The starting design was an antibody Fv, with chains VH and VL, modelled against a serine protease from Roseobacteraceae, possibly a single domain of it. All structures and binding outcomes here were computed, and none was measured.

Target: MLNGLRAEAGLAPLSASSALEKAARRHARDMARRGFFAHSGSDGSDVMDRARRAGYRPCQIAENIAKGQRSVEEVVADWMTSPGHRRNMLNDGVRDYGMVRGDGNVWVLVLGRDGC

Starting design: VH: EVQLQESGPSLVKPSQTLSLTCSVTGDSFTDDDWSWIRKFPGNKLEYMGYIIDGESTYYHPSLKSRISITRDTSKNQYYLQLNSVTTEDTATYYCASHQKLVWGAGTTVTVSS VL: DIVLTQSPATLSVTPGDSVSLSCRASQSVLRFIHWYQQKSHESPRLLIKYAYILESGIPSRFSGSGSGTDFTLSINSVETEDFGMYFCQQFLPLLDTFGGGTKLEIK

Computed backbone of the complex, before any changes:
Amino acid sequence: MLNGLRAEAGLAPLSASSALEKAARRHARDMARRGFFAHSGSDGSDVMDRARRAGYRPCQIAENIAKGQRSVEEVVADWMTSPGHRRNMLNDGVRDYGMVRGDGNVWVLVLGRDGC
Amino acid sequence: EVQLQESGPSLVKPSQTLSLTCSVTGDSFTDDDWSWIRKFPGNKLEYMGYIIDGESTYYHPSLKSRISITRDTSKNQYYLQLNSVTTEDTATYYCASHQKLVWGAGTTVTVSS
Amino acid sequence: DIVLTQSPATLSVTPGDSVSLSCRASQSVLRFIHWYQQKSHESPRLLIKYAYILESGIPSRFSGSGSGTDFTLSINSVETEDFGMYFCQQFLPLLDTFGGGTKLEIK
Repeated sequence: MLNGLRAEAGLAPLSASSALEKAARRHARDMARRGFFAHSGSDGSDVMDRARRAGYRPCQIAENIAKGQRSVEEVVADWMTSPGHRRNMLNDGVRDYGMVRGDGNVWVLVLGRDGC
Repeated sequence: EVQLQESGPSLVKPSQTLSLTCSVTGDSFTDDDWSWIRKFPGNKLEYMGYIIDGESTYYHPSLKSRISITRDTSKNQYYLQLNSVTTEDTATYYCASHQKLVWGAGTTVTVSS
Repeated sequence: DIVLTQSPATLSVTPGDSVSLSCRASQSVLRFIHWYQQKSHESPRLLIKYAYILESGIPSRFSGSGSGTDFTLSINSVETEDFGMYFCQQFLPLLDTFGGGTKLEIK
């Protein structure tokens, strides 16, 4: 779905990254277990810090978070409705992504480019 | 549950500035885009603009010269200013969340001498 | 910019009828259409997201379909609480726009 939307915008597809998925999964787990909803982790980390800890070498990074959506179609549609979240998904400077649905229906999408 | 409530004057004179406040409660002021929408007499809806986290703004081209949308994260509020109003700005004004697609109750503003 | 044309402007029906409301975009908006209901003196109520996704808490008699330029909101067996205004909204470009609305009224 994400790469379909990017293709319609004339953008290159993103590659799935195990490192970005790991960063996304850890943040989703943190939010669910500690009962918060924010880009900042419970340890004060930002998405850049979490991507580096997961073994990614980010030169660009972006994150979308959401809670309560019942499917990938719903969460992507809701992010596309939001201009800020849409800008992240349609950024032509990113190459990779990691996306998870965590406990409590917390969704995390991390988008990145390494090796600039 | 996110709740939005508009506040401000119900009557503004032509050439003055319309100033409205949107108060957000129920969740922290977070990762969402916050917008102003108005409904004219006759049921026409106009998307006026929005502000995103990081304070980038986008405005309807017909309003760009006289609109300002700002926020105060410490108060969980965001604001509309519309300069140099005319009677054609008479409308019900709504604030809304883009991601949650929740609208405020609306506030009716009449521009009249 | 993208103009949304809703038709008919007014639709008069008897409770129990099934109806379809049209929203046509001046250029492709893919599936980036929301549908709202607005009753007198109320805020718009979201019915359908992304052309076909039913919002939580909305009765299953409501459904949406379409992509590109032609979109339909369908109501199976209209109930008395369904009378009011219906709007479509597109959100593909940074400039969101609304259709002019369809008034659903009792015959």

Residues are numbered sequentially along each chain. The Fv sat mainly on the target stretch from E73 to R86. VH Y50 and H98 packed against target P83, while VH D33 hydrogen-bonded to S82 and the G84 backbone. VL F32 and F91 covered target M80, the backbone of VL CDR-L3 bonded to R86, and VL K49 formed salt bridges with E74 and D78.

## Trial 1: VH position 50

Swapping Y to N at VH position 50 made the design bind far worse in the prediction. This CDR-H2 tyrosine had packed on target P83, and with asparagine no reliable pose emerged. Aromatic rings stack well against proline, and a small polar amide probably could not replace that surface.

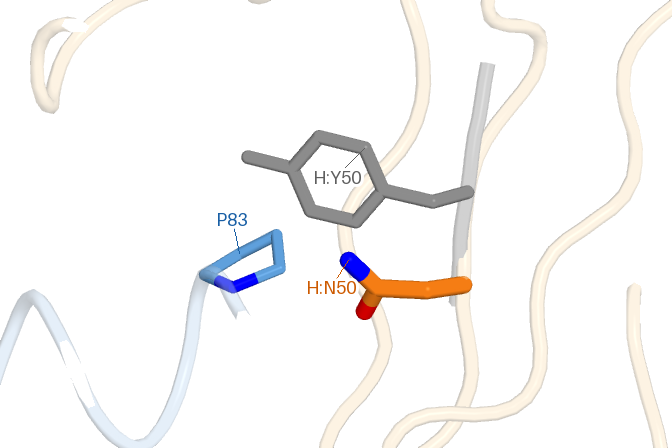
Y to N at VH position 50 beside target P83, with the old side chain gray, the new one orange and the target's residues blue. Here and below, any dashes link polar atoms that lie close in one sampled model; some don't hold up in repeat predictions, and the text doesn't count them.

## Trial 2: VL position 91

F to A at VL position 91 was classed as reducing predicted affinity. In CDR-L3, F91 had rested on target M80 and T81, and its backbone had bonded to R86. The variant could not be placed with confidence. Alanine retains the backbone groups, so the missing ring was the likelier cause.

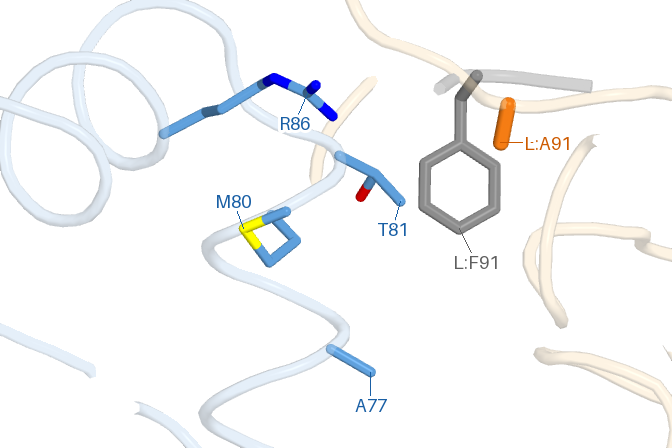
F to A at VL position 91, with target A77, M80, T81 and R86.

## Trial 3: VH position 50

Once Y to G at VH position 50 was in the sequence, predicted affinity was far lower. Glycine offered no side chain to cover target P83, and the pose was uncertain. Both replacements thus pointed to a need for the ring.

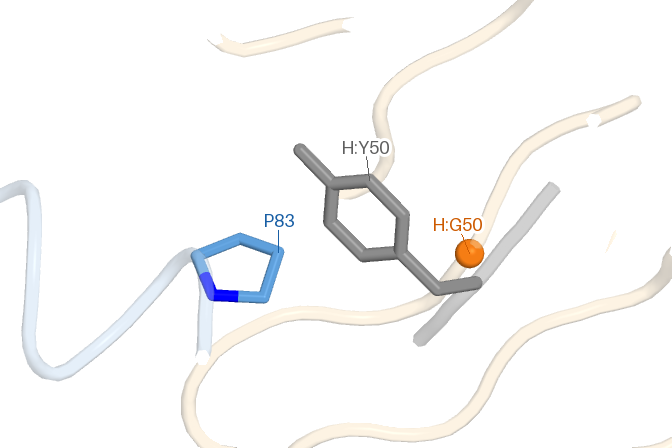
Y to G at VH position 50, beside target P83.

## Trial 4: VL position 56

S to Y at VL position 56 came out about level with the best design so far in predicted binding. The CDR-L2 serine had grazed target R70, whereas tyrosine packed against it, and VL Y52 gained a hydrogen bond to target E73. The added contacts brought no clear benefit, and the swap was not kept.

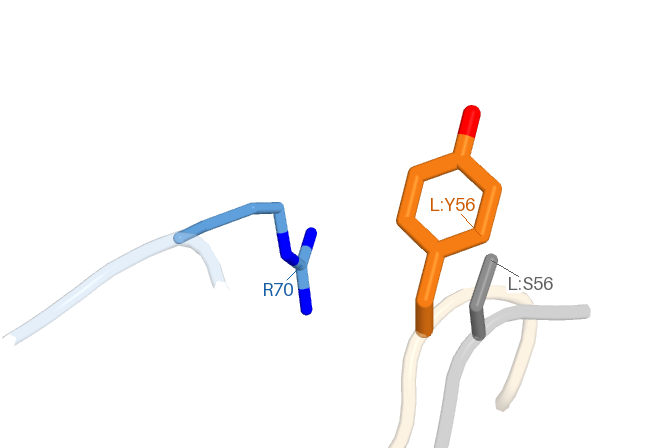
S to Y at VL position 56, beside target R70.

## Trial 5: VH position 56

S to R at VH position 56 was evaluated, and the computed effect on binding was unfavorable. This CDR-H2 serine had made no lasting target contact, yet arginine left the pose unresolved. Repulsion from nearby target R87 was possible, but the contacts established no cause.

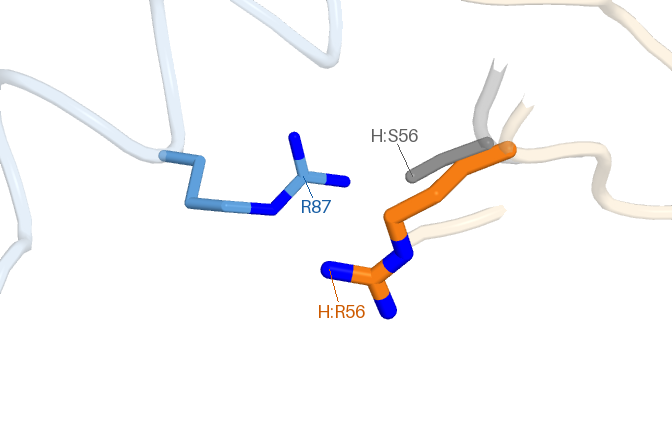
S to R at VH position 56, near target R87.

## Trial 6: VH position 30 and VL position 93

Introducing T to E at VH position 30 together with P to T at VL position 93 increased predicted affinity, and both swaps were carried forward. In CDR-H1, T30 had brushed target F37, while E30 made no steady contact. In CDR-L3, T93 kept the proline's backbone hydrogen bond to target R86.

The pose shifted, however. VH I52 now packed on target R87, VL L30 reached L5, and VL R31 formed a salt bridge with E73. VH D31 lost its bond to target H39, and VL K49 and I53 lost packing on E74 and E73, respectively. Removing proline may have let the loop settle differently, but neither swap could be credited alone.

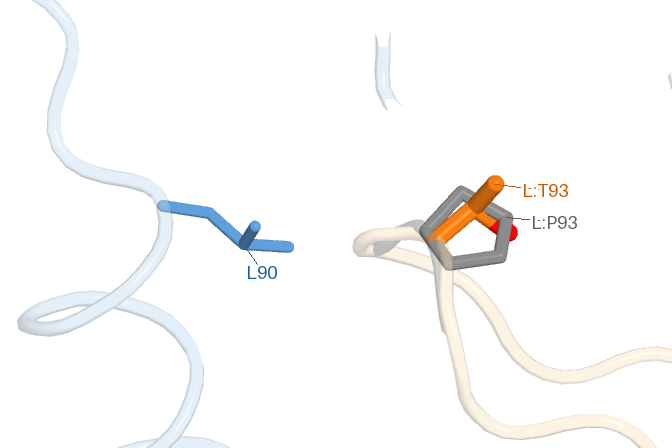
P to T at VL position 93 near target L90, with the old binder laid onto the new pose.

## Trial 7: VL position 95

L to P at VL position 95 made the modelled binding worse. The CDR-L3 leucine had only skimmed target R86, and proline had no stable contact. VL L30 and L92 came off target L5, and the salt bridge from VL R31 to E73 disappeared. Some packing was gained elsewhere, but VL E55 approached the like-charged target E74. Proline's restricted backbone may have distorted the loop.

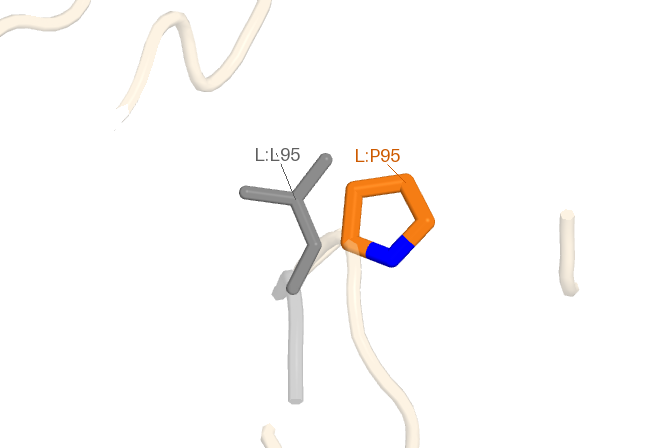
L to P at VL position 95, with the old binder laid onto the new pose and no target residue close enough to draw.

## Trial 8: VL positions 32 and 94

The pair F to Y at VL position 32 and L to D at VL position 94 was predicted to reduce affinity. In CDR-L1, Y32 still touched target L5 and M80 but lost V76. In CDR-L3, D94 traded leucine's packing on target L90 and backbone bond to R86 for a salt bridge with R86. The pose moved, adding some contacts but costing others at target L5 and E73. Both swaps put polar groups near nonpolar surfaces, and this trial could not separate their effects.

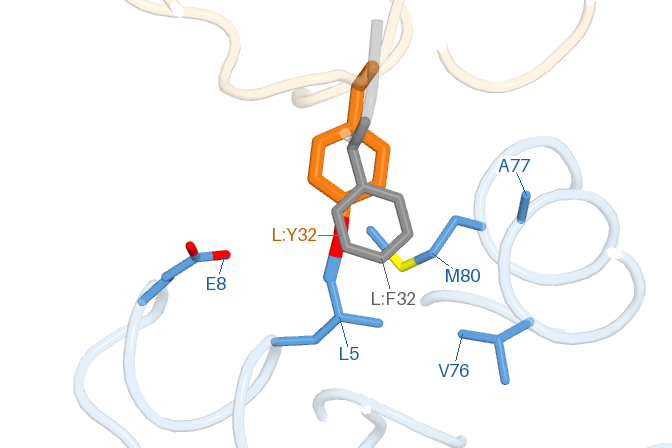
F to Y at VL position 32, with target L5, E8, V76, A77 and M80.

## Trial 9: VL position 28

With S to N at VL position 28 in the sequence, predicted affinity was higher, and this became the best design so far. The CDR-L1 serine had scarcely reached target E8, whereas asparagine packed against it. A slightly longer, still polar side chain plausibly suited this charged neighbor.

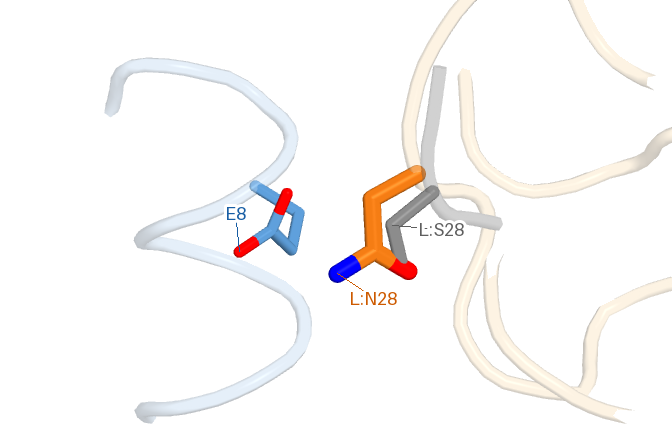
S to N at VL position 28, beside target E8.

## Trial 10: VH position 98 and VL position 31

H to E at VH position 98, combined with R to Y at VL position 31, fell far behind the best design so far in predicted binding. H98, in CDR-H3, had packed on target P83, while R31, in CDR-L1, by then only grazed E73. No dependable pose was found. Losing the ring against proline, or the positive charge near glutamate, could have been responsible.

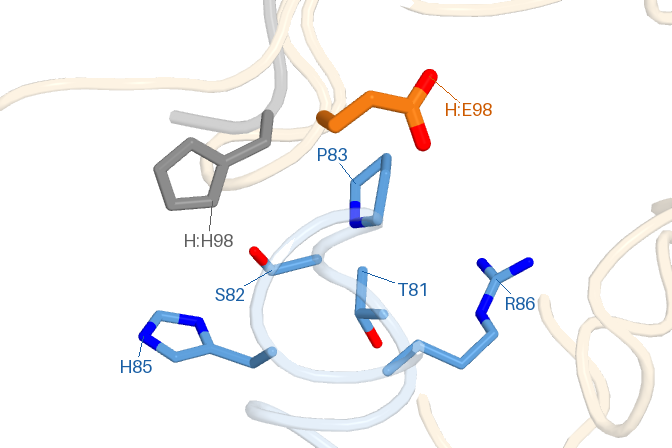
H to E at VH position 98, laid onto the earlier pose, with target T81, S82, P83, H85 and R86.

## Trial 11: VL position 49

The computed verdict on K to I at VL position 49 was favorable, and the swap was kept. This framework lysine had formed a salt bridge with target D78, and isoleucine made no persistent contact. Elsewhere, VL Q27 gained a hydrogen bond to the backbone of target E8. The contacts did not fully explain the gain, although a salt bridge can be worth little once the cost of stripping water from its charges is paid.

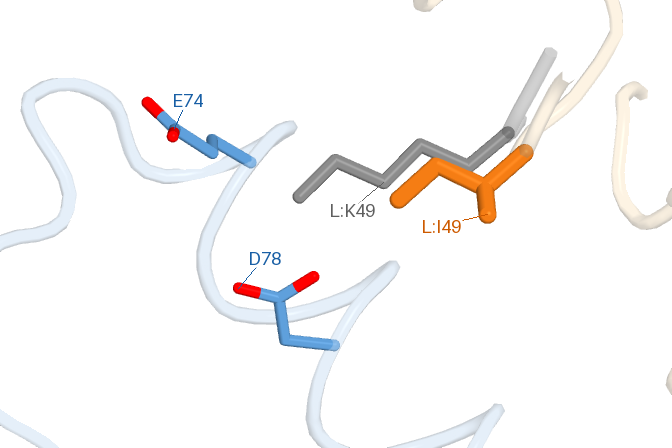
K to I at VL position 49, with target E74 and D78.

## Trial 12: VH position 31

Introducing D to V at VH position 31 greatly decreased predicted affinity. This CDR-H1 aspartate no longer had a steady target contact, yet the valine variant gave no trustworthy pose. The contacts left this unexplained, though the loop's shape may have depended on aspartate.

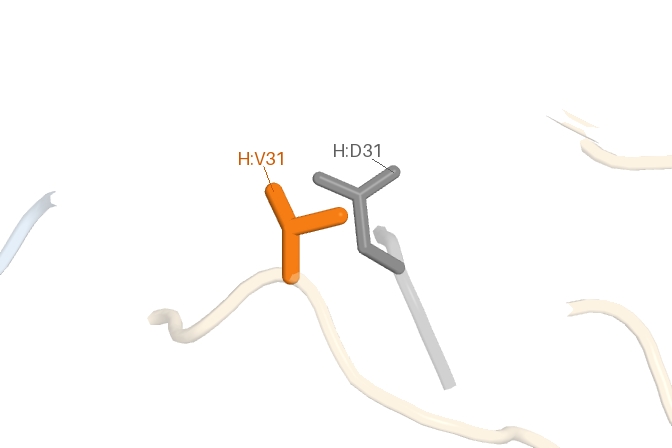
D to V at VH position 31, with no target residue close enough to draw.

## Trial 13: VH position 55 and VL position 92

E to G at VH position 55, together with L to V at VL position 92, made predicted binding far worse. Position 55, in CDR-H2, had no regular target contact before or after. L92, in CDR-L3, had packed on target L5 and E8, whereas valine only brushed L5, M80 and L90. VH H98 gained a bond to the target T81 backbone. The lost packing was a plausible cause, though the pairing left that open.

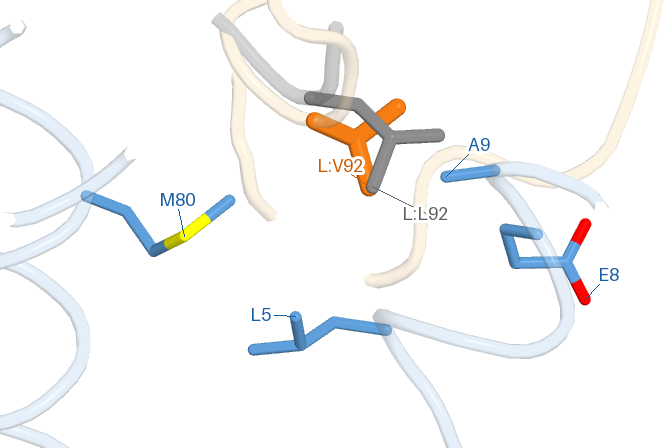
L to V at VL position 92, with target L5, E8, A9 and M80.

## Trial 14: VL position 94

L to D at VL position 94, this time alone, was classed as strongly reducing predicted affinity. Leucine had packed on target R87 and L90, with its backbone bonded to R86, and aspartate yielded no convincing pose. Although the arginines might seem to invite an acid, this result and trial 8 suggested that nonpolar packing mattered more.

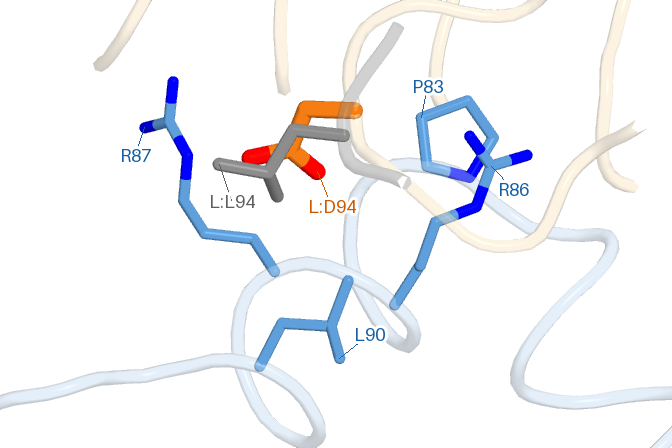
L to D at VL position 94, laid onto the earlier pose, with target P83, R86, R87 and L90.

## Trial 15: VL position 92

Once L to V at VL position 92 was in the sequence by itself, predicted affinity was far lower. Valine lost leucine's packing on target L5 and E8 and merely grazed M80 and L90. VL N28 gained a hydrogen bond to target E8, while VL Q27 lost its own. This swap was therefore enough to produce a loss like that in trial 13, probably because valine lacked leucine's reach.

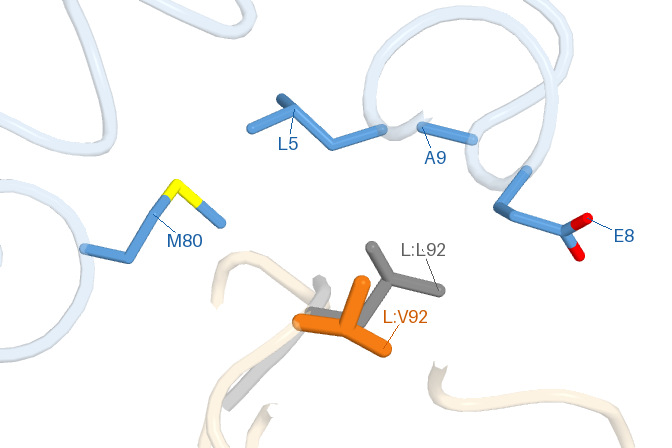
L to V at VL position 92, with target L5, E8, A9 and M80.

## Trial 16: VL position 54

L to S at VL position 54 finished about level with the best design so far in predicted binding, and was not kept. Neither residue at this CDR-L2 position made a lasting target contact, consistent with the neutral result.

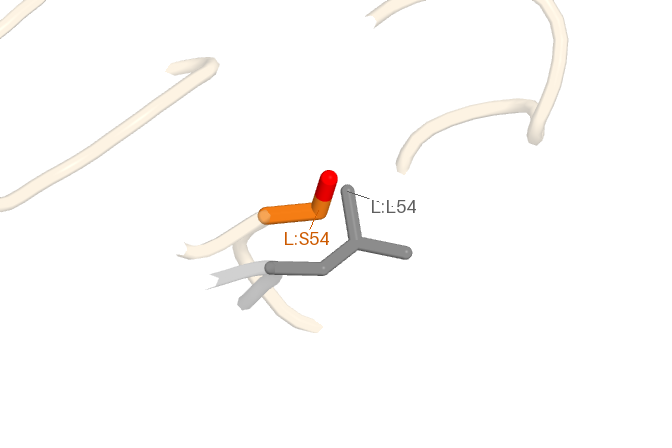
L to S at VL position 54, with no target residue close enough to draw.

## The final design

The overall best came from trial 11 and carried VH E30 with VL N28, I49 and T93. It was predicted to bind far better than the start, with moderate confidence in the modelled interface.

Final design: VH: EVQLQESGPSLVKPSQTLSLTCSVTGDSFEDDDWSWIRKFPGNKLEYMGYIIDGESTYYHPSLKSRISITRDTSKNQYYLQLNSVTTEDTATYYCASHQKLVWGAGTTVTVSS VL: DIVLTQSPATLSVTPGDSVSLSCRASQNVLRFIHWYQQKSHESPRLLIIYAYILESGIPSRFSGSGSGTDFTLSINSVETEDFGMYFCQQFLTLLDTFGGGTKLEIK

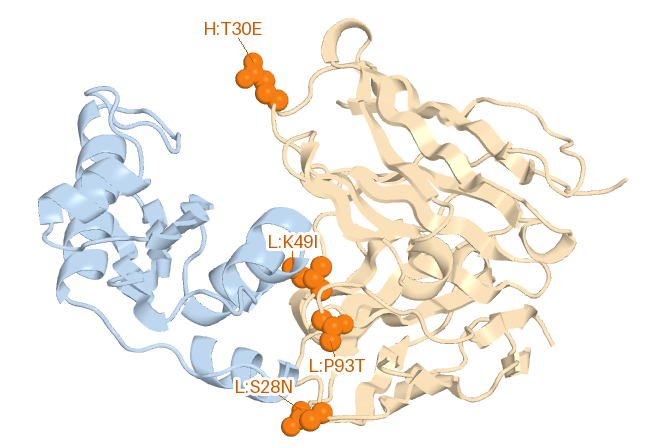
The whole final complex, with the target pale blue, the binder pale orange and side chains that differ from the start as orange spheres.

Against this target, the predictions favored aromatic rings at VH 50, on target P83, and at VL 91, on M80 and T81. They favored leucine at VL 92, reaching target L5 and E8, and at VL 94, against R87 and L90. VH H98 and VL F32 added packing, though neither was changed alone. Asparagine at VL 28 suited target E8, and isoleucine was preferred to lysine at VL 49. Polar contacts ran from VH D33 to target S82 and G84, from VL R31, Y50 and Y52 to E73, and from CDR-L3 to R86.

The predictions argued against shrinking the packing residues or trading VL L94 for an acid. They also disfavored proline at VL 95, valine at VH 31 and arginine at VH 56, although those positions had little direct contact with the target.